Q: What is the target?

A: A Spo0E family aspartyl-phosphate phosphatase from Clostridiaceae, or possibly one domain of it. The binder is an antibody Fv.

Q: Here are the starting sequences.

Target: MSKQKELKEQIIELRNKMHIIIESKNDLLDYEVLSISQQLDHLLNEYYDVLSHIKNIKNIKKSSLEKFNR

Antibody: VH: EVQLQQSGAELVKPGASVKLSCTSSGFSISKYTMQWVKQRPEEGLEWIGRINVKNGKIKYDPKFQGKATITVDTSSNTAYLQLNSLTSEDTALYYCTRGLYYSPDEKEYWGQGTLVTVSA VL: DIQMTQSPASLSASVGETVTITCRASGNIHNFLSWFQQKQGKSPQLLVYSAFILEDGVPSRFSGSGSGTQYSLKINSLQPEDFGTYYCQHDFVFPYTFGGGTKLEIK

Predicted starting complex, target first:
């Protein structure tokens, strides 16, 4: 399973957990709400980094191919 | 294949009530959250509310409290939206949607919409 | 209630251009932000959720960004099929409000 897919699964799981917590409560200062928000922020940053890294590798391969074909 | 099939267009008089249906296939609504969205012709999208069918909890936008009632019938795999005390402001296209993700392999789905026209 | 302010309200652009649509939330929504495309006469379609994550089947020329109260949808290399109306929506706390929409017209 790719790192990207693993992170996506974890993000969706925490999003669902947050939705359930907010459904029962509407208290944004709740410890559990704050904890999940921090975990989600971390996972989303990591997901963004993985996407940026994949994009950079694609650009390097394209540049290398163009150089080879010259 | 997942589908949300909504009931046909409604032409109703002011002060009446109407009950719209959204029948799902390809999944059981009992495991999901179902939502309703309003769109008037010159306006954008408005969130009406949702029902978490797994636990039965319903949430509405305060603007639709008393106007809208969301129910489900799990045996027929159908969600309903009842609109009460209809006025011209209720003339709109109404969508049902399965909008919350429960796994990365699932998608958001929308019904085709039901047009409600409130006319004297 | 958290309100979503979307801008611009309308936008004209040529095929091949890059456009950016923005949404501002009146409070922190912690990346619980989705972008939808609605073509005339069709149901809305999800493009992006969790501020960054593309729905399966959405072209990679679409990308989401932002955090806290400021979010953007970027469309690179605009195509004829991209015209329509775009909406943001948050799903953090109830009610799950939409932005006012951005009508994208191709020159």
């Amino acid at each position: 399973m790719s790192k990207q897919k693993e992170l996506k699964e974890q993000i969706i799981e925490l999003r669902n957990k947050m939705h359930i917590i907010i459904e029962s409560k509407n208290d944004l200062l709740d410890y559990e709400v704050l904890s999940i928000s921090q975990q989600l922020d971390h996972l989303l940053n990591e997901y963004y980094d993985v996407l940026s890294h994949i994009k950079n590798i694609k650009n390097i391969k394209k540049s290398s191919l163009e150089k080879f074909n010259r | 294949e997942v589908q949300l099939q909504q009931s046909g267009a409604e032409l109703v008089k002011p002060g009446a009530s109407v009950k719209l249906s959204c029948t799902s296939s390809g999944f059981s609504i009992s495991k999901y959250t179902m939502q309703w969205v309003k769109q008037r012709p010159e306006e954008g999208l408005e969130w009406i509310g949702r029902i978490n069918v797994k636990n039965g909890k319903i949430k509405y936008d305060p603007k639709f409290q008393g106007k809208a009632t969301i129910t489900v019938d799990t045996s027929s795999n159908t969600a309903y939206l009842q609109l009460n005390s209809l006025t011209s402001e209720d003339t709109a296209l109404y969508y049902c949607t399965r909008g919350l993700y429960y796994s990365p392999d699932e998608k958001e789905y929308w019904g085709q919409g039901t047009l409600v026209t409130v006319s004297a | 209630d958290i309100q979503m302010t979307q801008s611009p309200a309308s936008l004209s652009a040529s095929v091949g251009e890059t456009v950016t649509i923005t949404c501002r939330a009146s409070g922190n929504i912690h990346n619980f932000l989705s972008w939808f495309q609605q073509k005339q006469g069709k149901s809305p379609q999800l493009l992006v959720y969790s501020a960054f994550i593309l729905e399966d089947g959405v072209p990679s020329r679409f990308s989401g960004s932002g955090s806290g109260t400021q979010y953007s949808l970027k469309i690179n290399s605009l195509q004829p099929e991209d015209f329509g109306t775009y909406y943001c929506q948050h799903d953090f706390v109830f009610p799950y409000t939409f932005g006012g929409g951005t009508k994208l017209e191709i020159k």

Where is the site?

A: On a mostly helical surface, where the heavy chain (HC) surrounds target E23 and the light chain (LC) covers R15, H19 and hydrophobic residues including M18, I22 and L44. Residues without HC or LC are the target's, and numbering is sequential along each chain. Every structure and binding outcome here is computed, with nothing measured.

Q: In the first round, do LC Y49->D and LC F92->Y leave predicted binding intact?

A: No, they impair it. LC D49 trades packing on I12 for a salt bridge to R15, while LC Y92 keeps L28 but loses M18. HC contacts with K8, E9 and N16 also go. The new charge pair apparently cannot cover these losses.

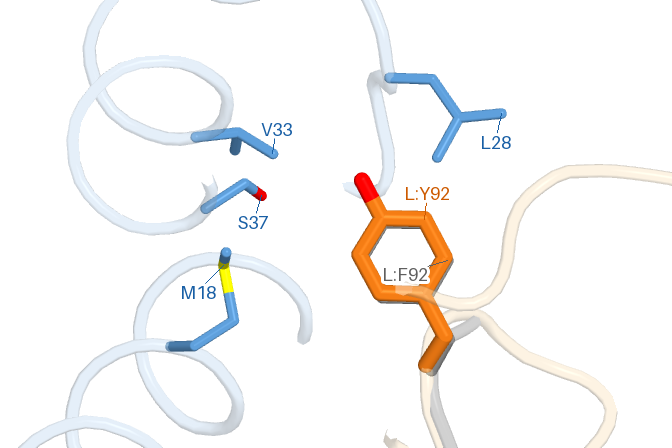
LC F92->Y near M18 and L28, with the old side chain gray, the new one orange and target residues blue. Each close-up shows one of several predicted models, with close polar atoms joined by dashes; the description keeps to bonds found in a majority of the models.

Q: How would you classify LC F32->Y with LC S50->Y?

A: Strongly affinity-reducing, by prediction. LC F32 lies against R15, M18, H19 and L40, and LC S50 hydrogen-bonds to R15. The variant has no reliable placement, so crowding around R15 is only a guess.

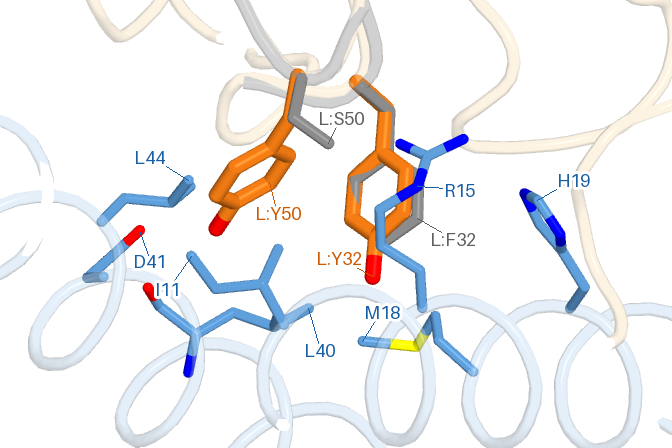
LC F32->Y and LC S50->Y laid onto the earlier pose, near R15, M18, H19 and L40.

Q: Are LC I53->L and LC D91->Y likely to strengthen binding?

A: No, they probably weaken it greatly, and no convincing complex emerges. LC I53 normally packs against K8, I11 and Y47. LC D91, in CDR-L3, pairs with R15 and hydrogen-bonds to H19, so a bulky, uncharged replacement is the likelier culprit.

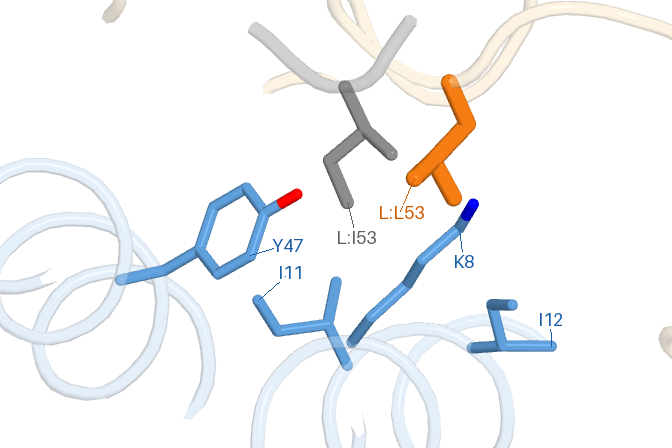
LC I53->L beside K8, I11 and Y47.

Q: What happens with LC S50->E and LC F52->N?

A: Binding probably deteriorates. LC E50 turns a hydrogen bond with R15 into a salt bridge, but LC N52 only grazes L44 and Y48, where phenylalanine packs. That patch may suit a nonpolar partner better.

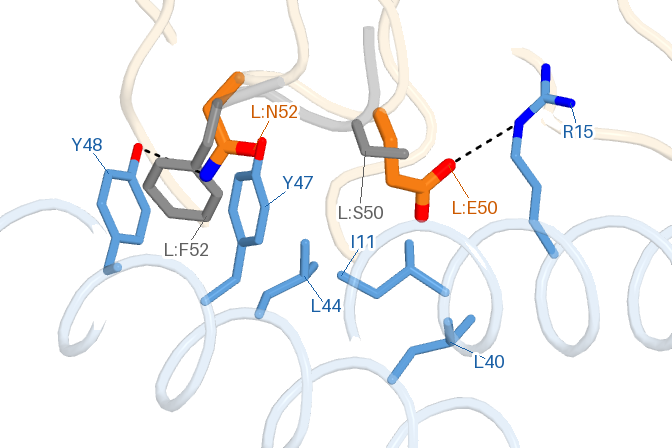
LC S50->E and LC F52->N near R15, L44 and Y48.

Q: Good or bad for binding: HC Y101->H with LC F52->L?

A: Good, as modelled, and this becomes the working design. LC L52 preserves the packing on L44 and Y48 without a ring. In CDR-H3, HC H101 makes little contact, and the backbone hydrogen bond to N16 passes from that position to HC Y102. The contacts do not explain the gain.

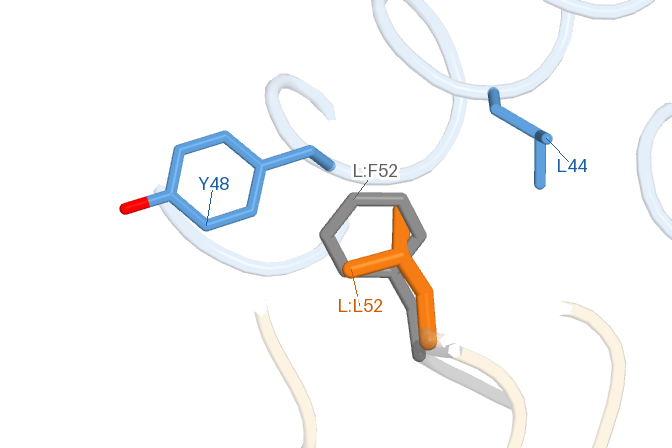
LC F52->L beside L44 and Y48.

Q: Do HC K57->Y and LC L52->F leave binding intact?

A: No, predicted binding suffers. HC Y57 still rests on E23 but lacks lysine's complementary charge. The restored LC F52 adds Y47 to L44 and Y48, so touching more residues is no guarantee. Either mutation could be responsible.

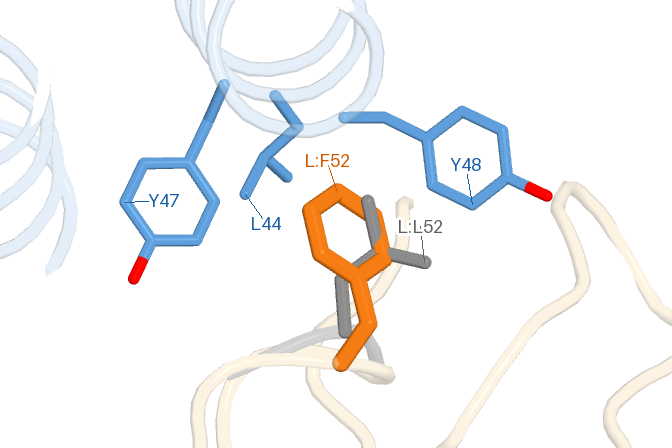
LC L52->F near L44, Y47 and Y48.

Q: How would you classify HC S103->V with LC D91->Y?

A: Severely affinity-reducing in the prediction, with no trustworthy pose. HC S103 only brushes I12, whereas LC D91 engages R15 and H19. Both variants carrying LC Y91 fare this way, which implicates it without isolating it.

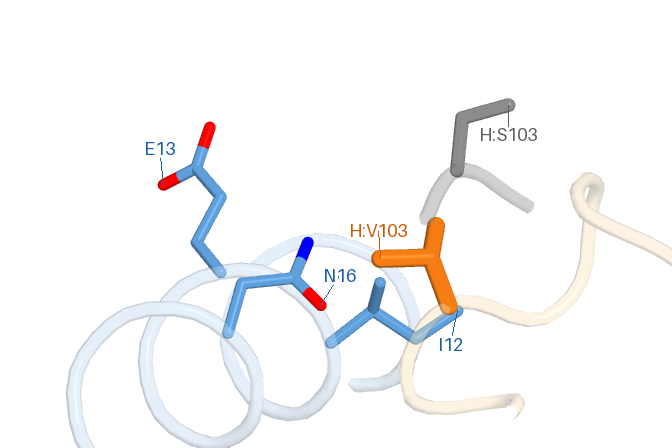
HC S103->V laid onto the earlier pose, near I12, E13 and N16.

Q: Are HC N52->F and LC F92->L likely to strengthen binding?

A: No, they probably weaken it. Phenylalanine cannot replace the hydrogen bond from HC N52 to E23, and HC N55 and HC K57 lose E23 too. LC L92 keeps L28 and reaches I22 but gives up M18 and V33. Polar and hydrophobic contacts both thin out.

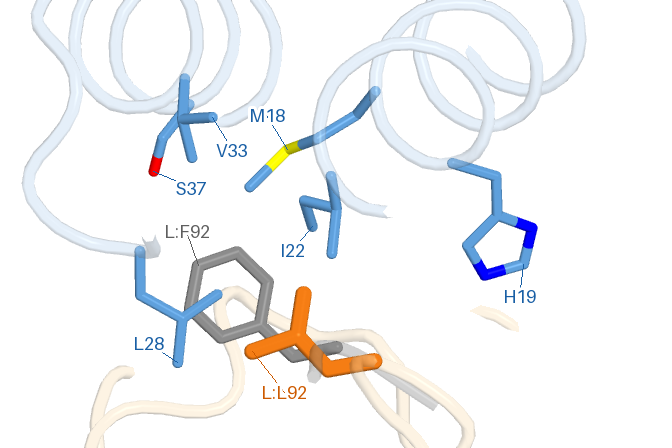
LC F92->L among M18, I22, L28 and V33.

Q: What happens with HC L100->F and LC Y49->I?

A: Binding probably stays level, so the working design stands. HC position 100 still packs on H19, and LC framework position 49 on I12. Both seem tolerant of these hydrophobic swaps.

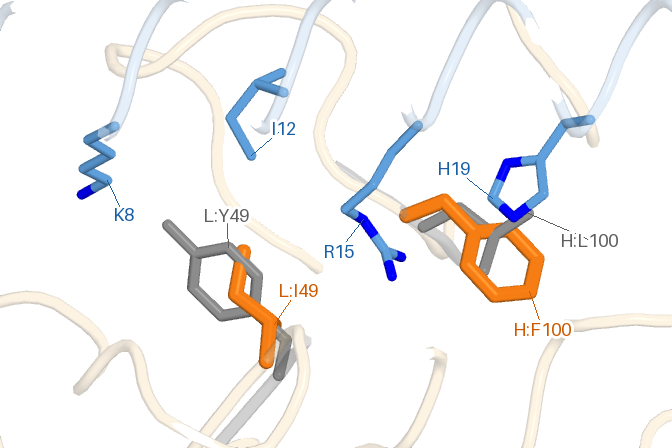
LC Y49->I and HC L100->F near I12 and H19.

Q: Good or bad: LC Y49->R with LC F94->R?

A: Very bad, by prediction. LC R49 retains I12, and LC R94 exchanges packing on I22 for a salt bridge to E23, while HC N55 and HC K57 lose that glutamate. The arginine may disrupt E23's existing partners, and LC R49 adds positive charge to a face bearing K8 and R15.

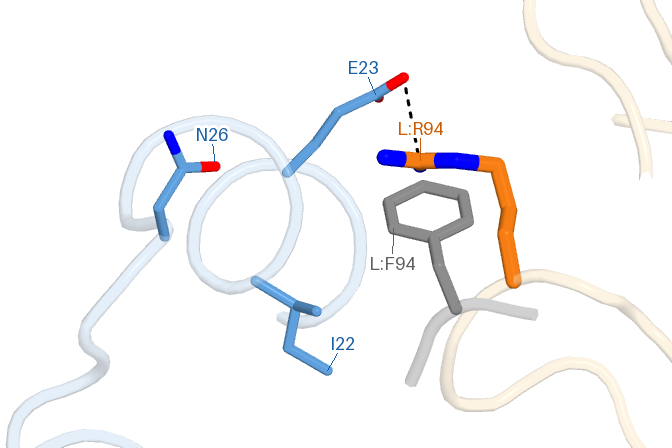
LC F94->R near I22, E23 and N26.

Q: Do HC S103->D and LC F94->L leave binding intact?

A: No, they are expected to impair it. HC position 103 stays peripheral, but LC L94 slips off I22, and HC N52 and HC N55 lose their hydrogen bonds to E23. The aromatic ring may help brace this corner.

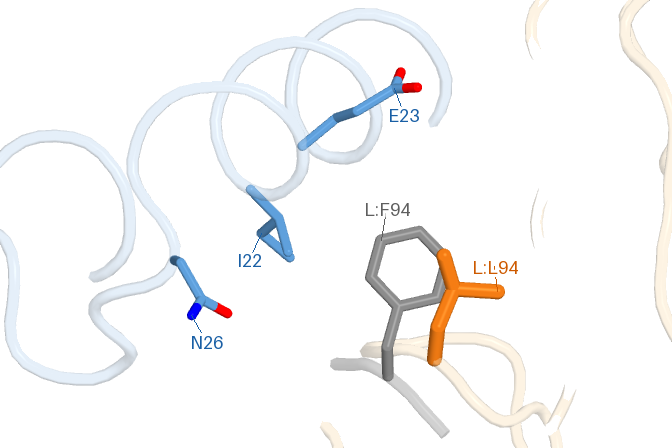
LC F94->L near I22, E23 and N26.

Q: How would you classify HC Y102->G with LC F32->L?

A: Affinity-reducing, as computed. LC L32 holds R15 and L40 but releases M18 and H19. HC G102 loses the backbone bond to N16, and HC P104 leaves E9 and I12. Despite new contacts elsewhere, glycine may make CDR-H3 too flexible.

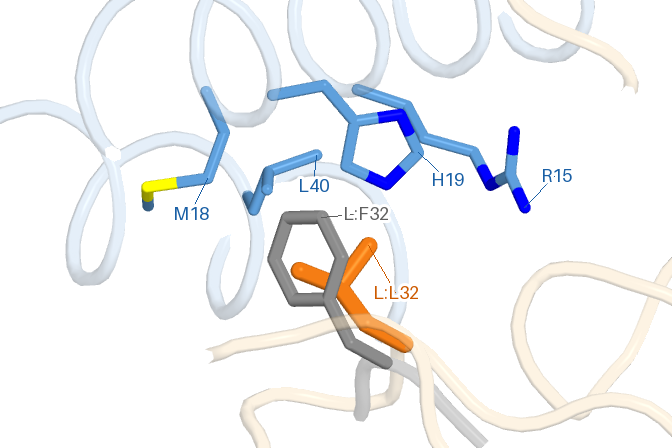
LC F32->L among R15, M18, H19 and L40.

Q: Are LC H30->R and LC F32->L likely to strengthen binding?

A: Yes, likely, and both join the working design. LC R30 packs on S37 as histidine does, and LC L32 again keeps R15 and L40. R15 changes partners, losing LC S50 and the LC D91 salt bridge but gaining HC L100 and the HC H101 backbone. HC D105 also pairs with K5. Leucine is thus acceptable in this company, which casts suspicion on the previous round's glycine.

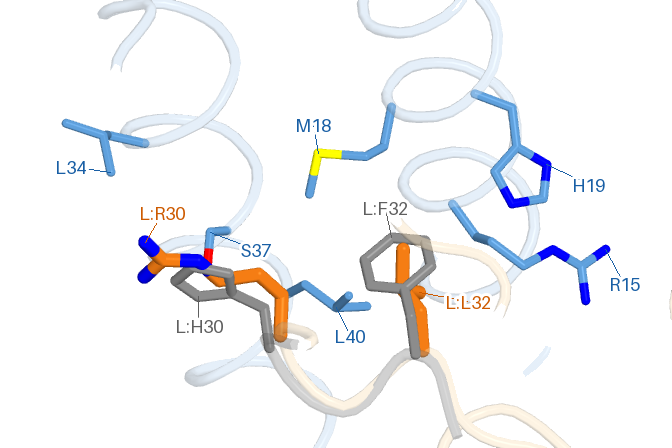
LC F32->L and LC H30->R near R15, S37 and L40.

Q: What happens with HC P104->V and LC N31->G?

A: Binding probably improves, so both are carried forward. HC V104 covers K8, E9 and I12 as proline does. LC G31 gives up a hydrogen bond to D41 and most contact with L44, and salt bridges to K5 and K8 disappear. HC D105 no longer sits near like-charged E9, which may help, but the contacts leave the gain largely unexplained.

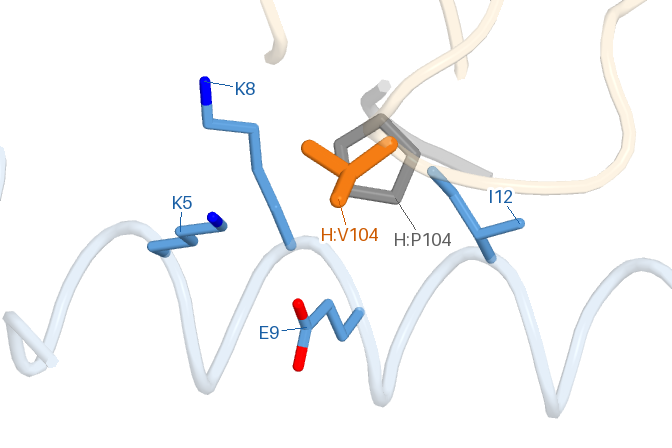
HC P104->V near K8, E9 and I12.

Q: Good or bad: LC R30->H with LC I53->Q?

A: Bad, as modelled, and the working design stands. LC H30 gains hydrogen bonds to S37 and D41, and LC Q53 one to the K8 backbone. However, LC position 53 loses I11 and Y47, and LC F92 loses I22. That packing plausibly matters more than the added bonds.

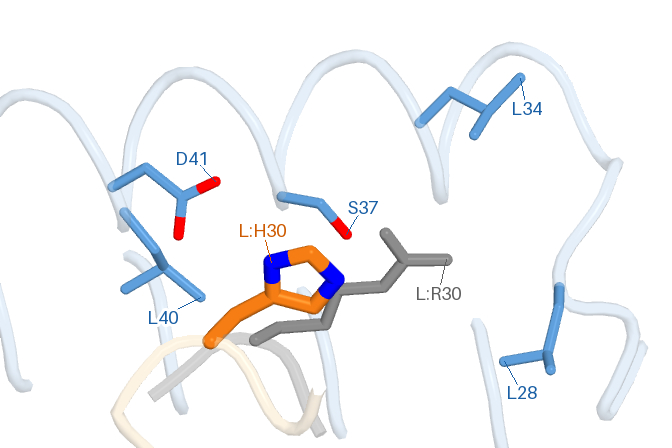
LC R30->H near S37, L40 and D41.

Q: Which design is best overall?

A: The one from round fourteen, carrying HC Y101->H and P104->V with LC H30->R, N31->G, F32->L and F52->L. It is predicted to bind far better than the start, with a confidently modelled interface.

Final sequences: VH: EVQLQQSGAELVKPGASVKLSCTSSGFSISKYTMQWVKQRPEEGLEWIGRINVKNGKIKYDPKFQGKATITVDTSSNTAYLQLNSLTSEDTALYYCTRGLHYSVDEKEYWGQGTLVTVSA VL: DIQMTQSPASLSASVGETVTITCRASGNIRGLLSWFQQKQGKSPQLLVYSALILEDGVPSRFSGSGSGTQYSLKINSLQPEDFGTYYCQHDFVFPYTFGGGTKLEIK

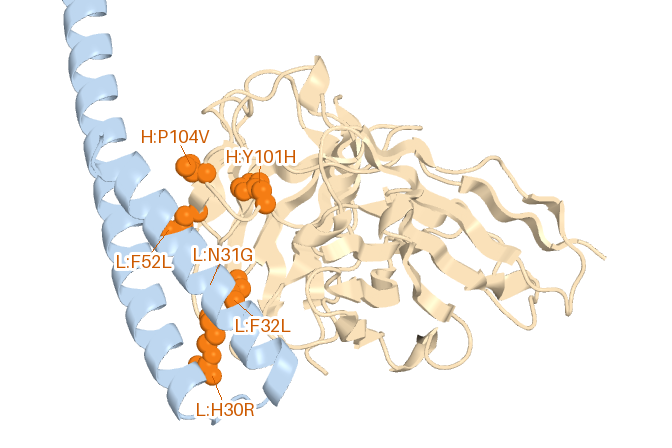
The final complex, with the target pale blue, the binder pale orange and changed side chains as orange spheres.

Q: What does this target want from a binder?

A: Since the mutations come in pairs, single-position preferences are inferences. The predictions favor polar and basic partners around E23, namely HC R50, N52, N55, K57 and K59. They also favor aspartate at LC 91 for H19, and CDR-H3 backbone hydrogen bonds to R15 and N16.

Elsewhere they favor nonpolar packing: phenylalanine at LC 92 and 94 over the M18, I22 and L28 patch, leucine at LC 32 against R15 and L40, leucine at LC 52 against L44 and Y48, and isoleucine at LC 53 against I11 and Y47. The best design also has valine at HC 104 over I12, arginine at LC 30 and glycine at LC 31.

They argue against tyrosine at LC 91, paired tyrosines at LC 32 and 50, glycine at HC 102, and giving up hydrophobic packing for an extra salt bridge or hydrogen bond.